# Fitting a nanobody to an ECF transporter ATPase

The surface this nanobody covers is built from a helix, a neighbouring strand and the loop between them, with hydrophobic side chains bordered by charged ones. It belongs to the ATPase component of the general energizing module of ECF transporters from Staphylococcus aureus.

Target sequence: MNPDIIVVDEPTAGLDPQSKRQVMRLLKSLQTDENKTIILISHDMNEVARYADEVIVMKEGSIVSQTSPKELFKIKKKLADWHIGLPEIVQLQYDFEQKYQTKLKDIALTEEAFVSLYKEWQHEK

Starting nanobody: EVQLQASGGGFVQPGGSLRLSCAASGSTSGLRIVGWFRQAPGKEREFVSAIYSRGSDTSYYADSVKGRFTISRDNSKNTVYLQMNSLRAEDTATYYCAPIGSYGSGGGFLYWGQGTQVTVSS

The predicted pose of the binder on its target:
Amino acid sequence: MNPDIIVVDEPTAGLDPQSKRQVMRLLKSLQTDENKTIILISHDMNEVARYADEVIVMKEGSIVSQTSPKELFKIKKKLADWHIGLPEIVQLQYDFEQKYQTKLKDIALTEEAFVSLYKEWQHEK
Amino acid sequence: EVQLQASGGGFVQPGGSLRLSCAASGSTSGLRIVGWFRQAPGKEREFVSAIYSRGSDTSYYADSVKGRFTISRDNSKNTVYLQMNSLRAEDTATYYCAPIGSYGSGGGFLYWGQGTQVTVSS
């Protein structure tokens, strides 16, 4: 019996940007088309934001958080304490919100989501 | 611990063909996905193709090689093959095979190994 779980450790380290996307698409297709569960070990928060359904944060051998990517990236003070950076698009959104003294309706995990939130903000302005 | 060894490189004229081999040895029972990667001098390593090592016959290709390269496996020999057709100068590189996620798969010992050189030149 083939196991339904595949563990991958830093699968895109050292690859050029296009190859990183292609490997991540391969892993996503295993999940969606082959019904596999993917456990990804990664330090790339952009990959976490774009692809993860659930994030487990480990510190000193213990689980300190298990949440969605959206909920994880809202707790900025704890992320700093854990030495976890923000995905680029989330950092962009926070910079935008500080500059314009505003708060968008949600946290964007992708460029498309940010554009949608920005357009809504513009129409409400 | 699994070891993957690439071989079969050589010199070939544009439009020619080569078949690369990736032989697996050691503890192959946990080997799920084998990928081919390549690196030309001065460039970052790029993804070429991947296949399940057993079970599914699903395969994946980078856009730059799709339609020209075919990946396959022979489980009786624990070997994955990359058939490269219609070769072009831009295919010149050192080719490596590795498990997907190879950089620290549980042990930090997974390595690209010595690759096999493919040179496409007139």
């Amino acid at each position: 019996m083939n196991p339904d779980i595949i563990v991958v450790d830093e699968p895109t380290a050292g690859l050029d940007p296009q190859s990183k996307r292609q490997v991540m698409r391969l892993l996503k297709s295993l999940q969606t088309d082959e019904n596999k569960t993917i456990i990804l070990i990664s330090h790339d928060m952009n990959e976490v934001a774009r692809y993860a359904d659930e994030v487990i944060v480990m510190k000193e051998g213990s689980i300190v958080s298990q949440t969605s990517p959206k909920e994880l990236f809202k707790i900025k003070k704890k992320l700093a304490d854990w030495h976890i950076g923000l995905p680029e698009i989330v950092q962009l959104q926070y910079d935008f919100e500080q500059k314009y003294q505003t708060k968008l309706k949600d946290i964007a995990l992708t460029e498309e989501a940010f554009v949608s939130l920005y357009k809504e903000w513009q129409h409400e302005k | 611990e699994v070891q993957l060894q690439a071989s079969g490189g050589g010199f070939v004229q544009p439009g020619g063909s080569l078949r690369l081999s990736c032989a697996a040895s050691g503890s192959t029972s946990g080997l799920r996905i084998v990928g081919w990667f390549r690196q030309a001098p001065g460039k970052e390593r790029e993804f070429v193709s991947a296949i399940y090592s057993r079970g599914s016959d699903t395969s994946y290709y980078a856009d730059s090689v799709k339609g020209r390269f075919t990946i396959s496996r022979d489980n009786s020999k624990n070997t994955v093959y990359l058939q490269m057709n219609s070769l072009r100068a831009e295919d010149t590189a050192t080719y490596y095979c590795a498990p997907i996620g190879s950089y620290g798969s549980g042990g930090g010992f997974l390595y690209w190994g010595q690759g096999t050189q493919v040179t496409v030149s007139s």

Residues are numbered sequentially along each chain, without an antibody numbering scheme. At the outset, the nanobody's framework meets target L15 and D16 in the loop and continues along the helix, where the binding loops CDR1 and CDR2 reach target L30.

Each mutant is compared with the parent, the best design so far. All structures and binding effects here are computed, with none measured in a laboratory.

## 1. R54→T

R54, in CDR2, has no stable contact with the target. What does R54→T do to binding?

Predicted binding is essentially unchanged, so the parent stays. Threonine finds no partner either, and binder Y52 loses its contact with target E34 at no evident cost.

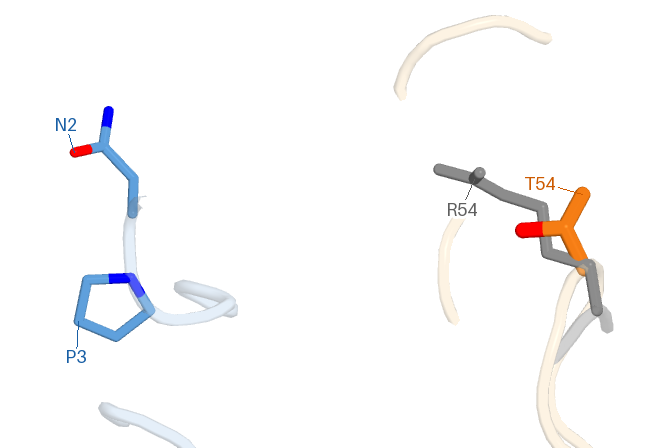
R54→T near target N2 and P3, with the old side chain gray, the new one orange and target residues blue. Here and below, any dashes link polar atoms that lie close in one sampled model; the text goes by what most predictions agree on, which may be fewer bonds.

## 2. G101→V

G101, in CDR3, makes no lasting contact. Will the target be bound less tightly after G101→V?

Yes, less tightly, the prediction says, and glycine stays. Valine only grazes target I6, L27 and L30. Its branching close to the backbone may suit this part of the loop poorly.

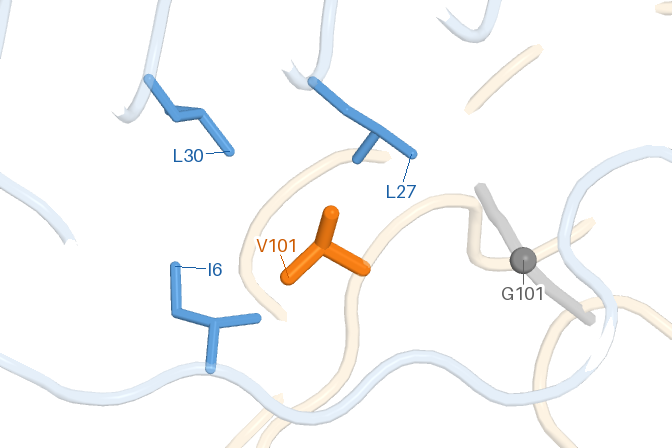
G101→V with target I6, L27 and L30, the parent overlaid on the new pose.

## 3. Y52→W

Y52, in CDR2, rests against target L30 and E34. Would tryptophan here make a poorer binder?

No, it is predicted to be about as good, and the parent stands. Tryptophan keeps both contacts, suggesting that one aromatic ring can replace the other. Binder R32 gains a salt bridge to target E34, while binder Y60 loses its hydrogen bond to target S29.

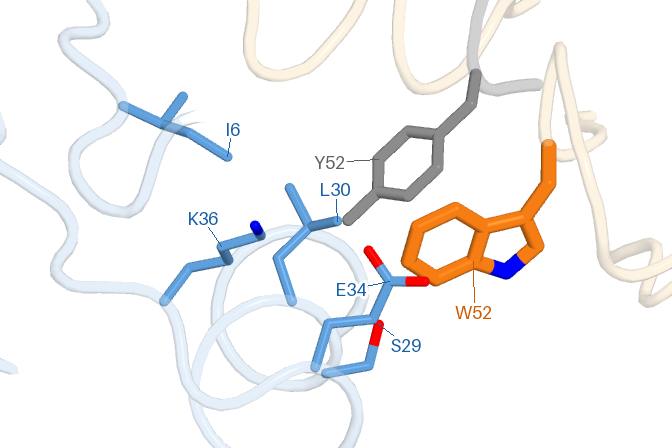
Y52→W among target I6, S29, L30, E34 and K36.

## 4. Y103→H

Y103, in CDR3, has no steady partner. Does Y103→H strengthen or weaken the complex?

It does neither in the model, and tyrosine is retained. Histidine brushes target I5 and V7, probably too lightly to matter.

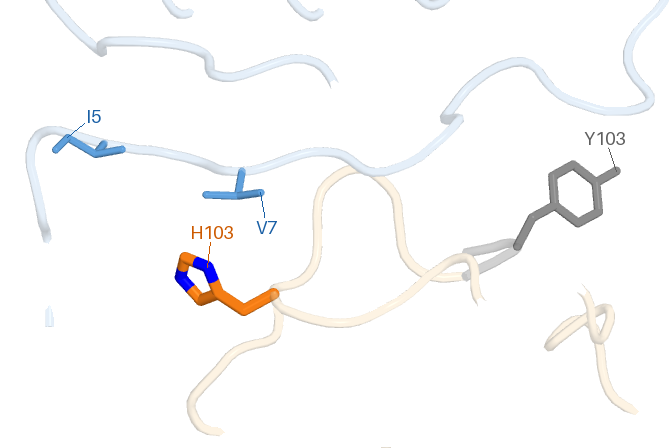
Y103→H beside target I5 and V7, the parent overlaid on the new pose.

## 5. R32→M

R32, in CDR1, leans on target I6 and sits near the like charge of target K36. Is R32→M better, worse or a tie?

A predicted tie, so arginine stays. Methionine keeps the I6 contact and removes the charge repulsion. Binder S29 now meets target M1, and binder Y52 hydrogen bonds to target S29, yet these apparent gains bring no clear benefit.

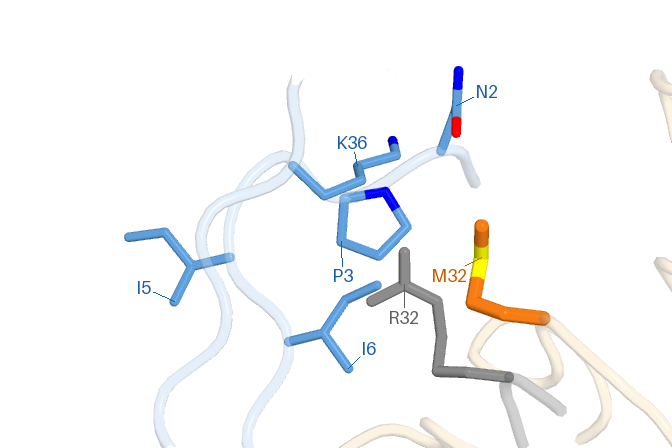
R32→M with target N2, P3, I5, I6 and K36.

## 6. G101→R

The parent's G101 has no side chain and no firm contact. How does binding respond to G101→R?

Predicted binding is impaired, and the mutation is dropped. Arginine merely skims target V7, and framework R45 loses its contact with target L15. Accommodating such a long, charged side chain may disturb how the nanobody sits.

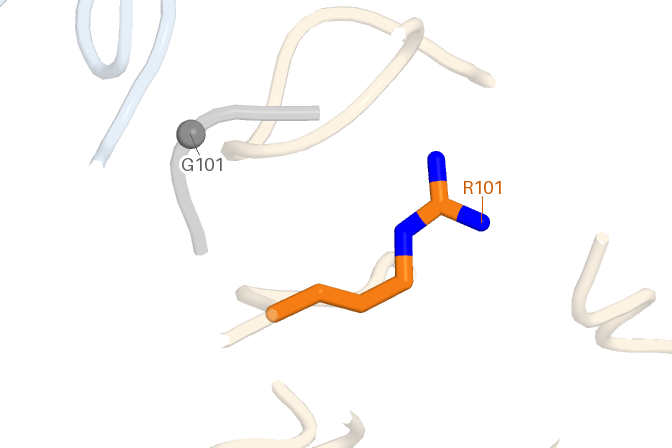
G101→R, the parent overlaid on the new pose, with no target residue close enough to draw.

## 7. F109→Y

F109, in CDR3, makes no persistent target contact. Will F109→Y loosen the nanobody's hold?

No, the predicted hold is tighter, and this mutant becomes the parent. Tyrosine makes no persistent contact either. Elsewhere, binder Y52 gains target K36, and binder Y60 loses its hydrogen bond to target S29. The added hydroxyl may act indirectly, but the contacts do not explain the gain.

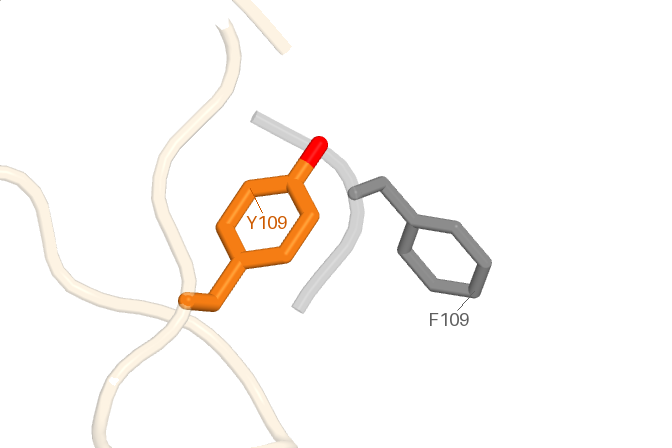
F109→Y, the previous design overlaid on the new pose, with no target residue in drawing range.

## 8. G107→S

G107, in CDR3, lightly brushes target D9. Suppose it were serine: would binding suffer?

No, it is expected to be about as good, and glycine remains. Serine has no stable contact, which suggests that the brush with D9 contributes little.

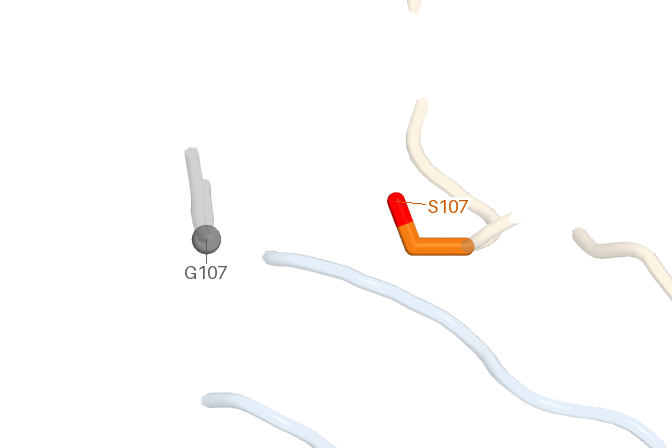
G107→S, the parent overlaid on the new pose, with no target residue near enough to show.

## 9. I100→L

I100, in CDR3, just reaches target L27. Does I100→L make the complex stronger or weaker?

Neither, by prediction, so the parent is unchanged. Leucine grazes target V8 instead, apparently trading one marginal hydrophobic contact for another.

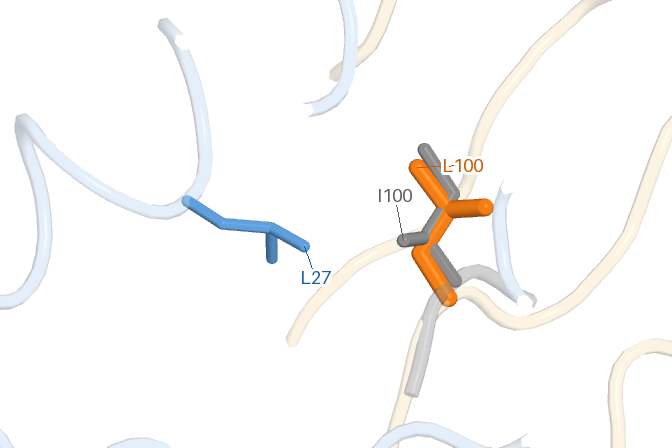
I100→L next to target L27.

## 10. I33→K

I33, in CDR1, sits against L30 on the target helix. Does I33→K come out ahead, behind or level?

Far behind in the prediction, and it is discarded. The mutant cannot be placed reliably on the target, so its contacts are unknown. A likely cause is that lysine brings a charge to a hydrophobic patch, where shedding water is costly.

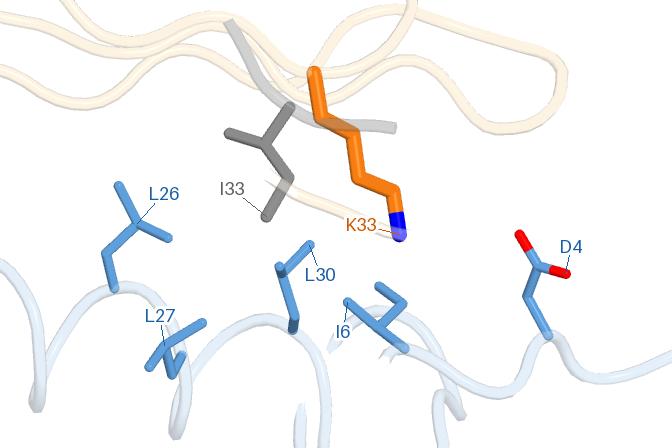
I33→K laid onto the parent's pose, with target D4, I6, L26, L27 and L30.

## 11. I100→V

Binder I100 has only its faint contact with target L27. What follows from shortening it to valine?

Computed binding stays about the same, and isoleucine is kept. Valine lightly touches target V8, P11 and V23. Together with the leucine result, this suggests a position tolerant of similar aliphatic side chains.

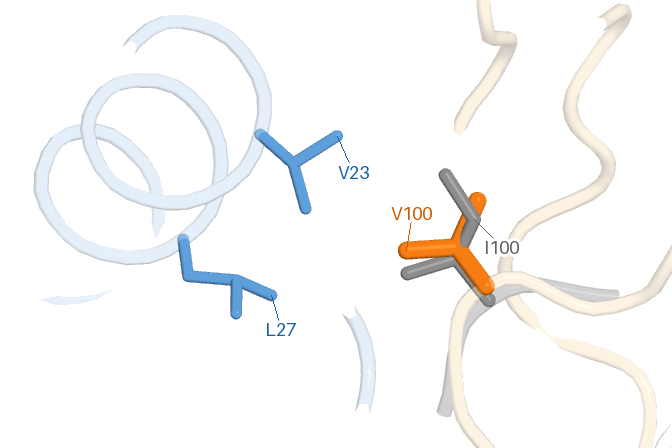
I100→V with target V23 and L27.

## 12. Y52→S

In the current parent, Y52 lies against target L30 and K36. Will the target be held less tightly after Y52→S?

No, about equally tightly in the model, and tyrosine stays. Serine scarcely reaches L30, but binder Y60 recovers its hydrogen bond to target S29, perhaps offsetting the loss. The ring appears dispensable here.

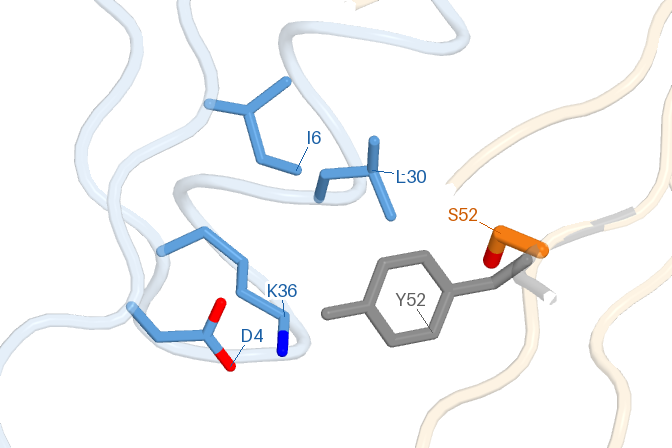
Y52→S with target D4, I6, L30 and K36.

## 13. G101→M

Binder G101 now skims the target strand at I6, V7 and V8. Would G101→M give a poorer binder?

Yes, a far poorer one by prediction, so it is not kept. No dependable bound arrangement emerges. Methionine may be too long for the space beside the strand, in line with the arginine result.

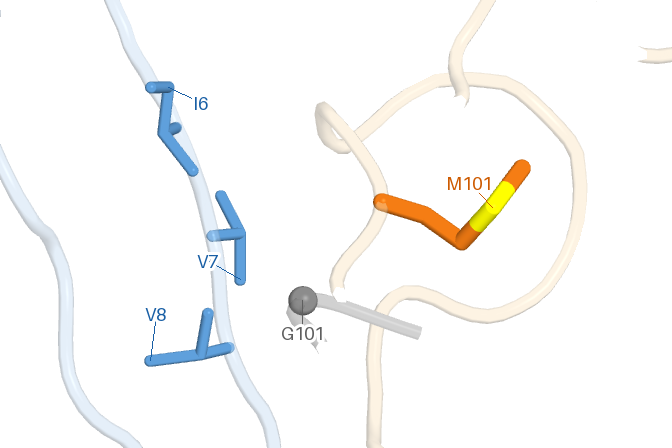
G101→M beside target I6, V7 and V8.

## 14. Y52→I

Binder Y52 still contacts target L30 and K36. Does Y52→I strengthen or weaken the complex?

It weakens the modelled complex, and the parent stands. Isoleucine meets target L26 and L30, binder R54 gains a salt bridge to target E34, and binder Y60 hydrogen bonds to target S29. However, binder I33 loses target L30, and binder F47 loses target L26. Since serine and tryptophan are both tolerated, the trouble may be isoleucine's branched shape displacing its neighbours from the helix.

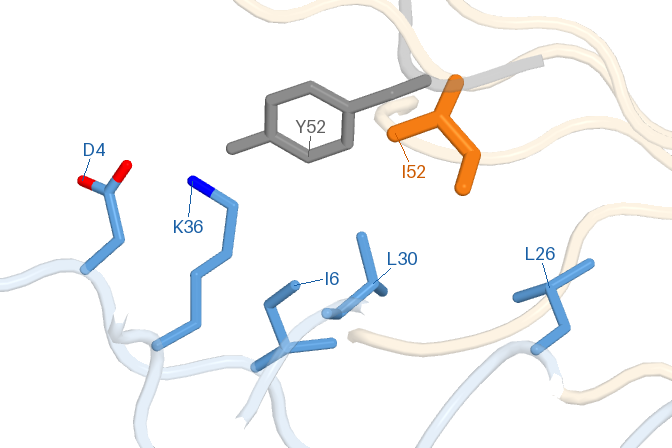
Y52→I among target D4, I6, L26, L30 and K36.

## 15. G101→N

Binder G101 remains in glancing contact with target I6, V7 and V8. Is G101→N better, worse or a tie?

Better, according to the prediction, and it joins F109→Y in the parent. Asparagine touches the same residues just as lightly, so the contacts offer no explanation. Compact, polar and unbranched at its first carbon, it may steady the loop without crowding the strand.

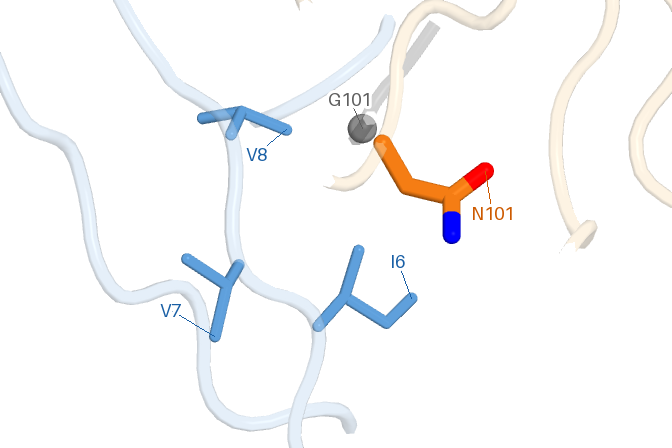
G101→N alongside target I6, V7 and V8.

## 16. G108→P

G108, in CDR3, makes slight contact with target D9. What is the effect of G108→P?

Computed binding is impaired, so glycine stays. Proline has no steady partner, and binder Y52 loses target K36. Proline's ring may forbid a backbone shape that the loop needs.

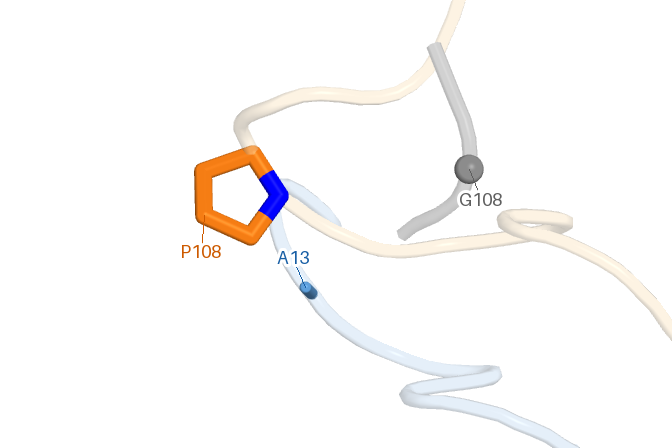
G108→P near target A13, the parent overlaid on the new pose.

## 17. N101→Y

Binder N101 grazes target I6, V7 and V8. Will the target be bound less tightly after N101→Y?

Yes, far less tightly in the prediction, and asparagine is retained. Tyrosine presses against target I6 and the nanobody shifts. Binder F37 gains target V23 and binder Y103 gains target P3, while binder Y52 loses target K36. The bulky ring probably forces a less favorable fit despite the new contacts.

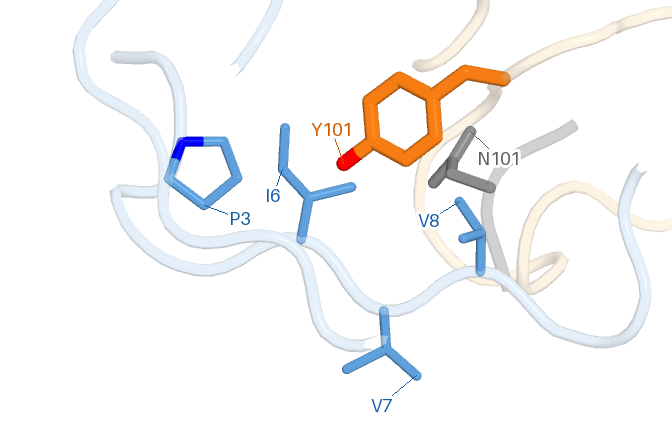
N101→Y with target P3, I6, V7 and V8.

## 18. T58→I

T58, in CDR2, only just reaches target E34. Suppose T58→I were present: would this be a poorer binder?

No, it is predicted to be a better one, and it becomes the parent. Isoleucine settles against E34, plausibly along the nonpolar stem of that side chain. Binder Y52 also gains a hydrogen bond to target D4, and binder Y60 meets target L30, suggesting a closer fit around the helix end.

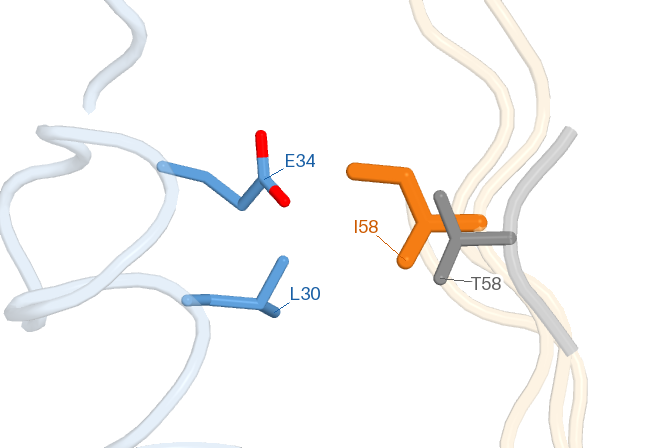
T58→I beside target L30 and E34.

## What this target wants from a binder

The best design carries T58→I + G101→N + F109→Y and is predicted to bind far better than the start, with a confidently modelled interface.

Final nanobody: EVQLQASGGGFVQPGGSLRLSCAASGSTSGLRIVGWFRQAPGKEREFVSAIYSRGSDISYYADSVKGRFTISRDNSKNTVYLQMNSLRAEDTATYYCAPINSYGSGGGYLYWGQGTQVTVSS

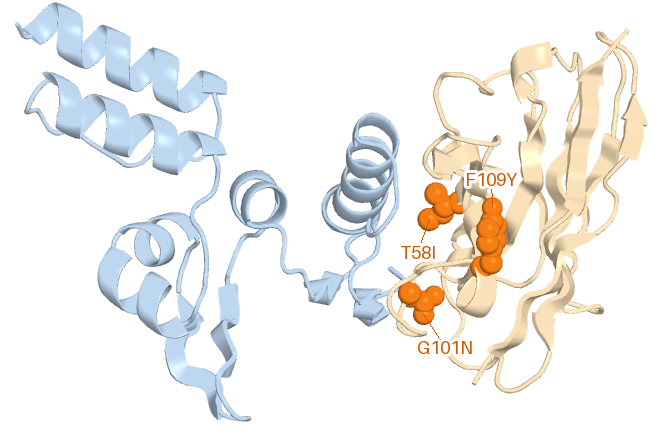
The final complex, with the target pale blue, the binder pale orange and the mutated side chains as orange spheres.

The framework carries much of the modelled interface, although no mutant tests it. Binder F37 and R45 cover target L15, while E44 and the R45 backbone engage target D16. The aromatic F47 and Y60 line the target helix from S19 to L30. In the binding loops, R32 and R54 form salt bridges with target D4, and S102 makes a backbone hydrogen bond with target V7.

The predictions favor hydrophobic isoleucine at binder position 33, against target L30, and at 58, against target E34. In CDR3 they favor compact, polar asparagine at 101, flexible glycine at 108 and tyrosine at 109. Binder positions 32, 54, 100, 103 and 107 tolerate the replacements tried in earlier parents, and 52 accepts tryptophan or serine.

They disfavor lysine at 33, isoleucine at 52, proline at 108, and valine or long, bulky side chains at 101, where room beside the target strand appears limited.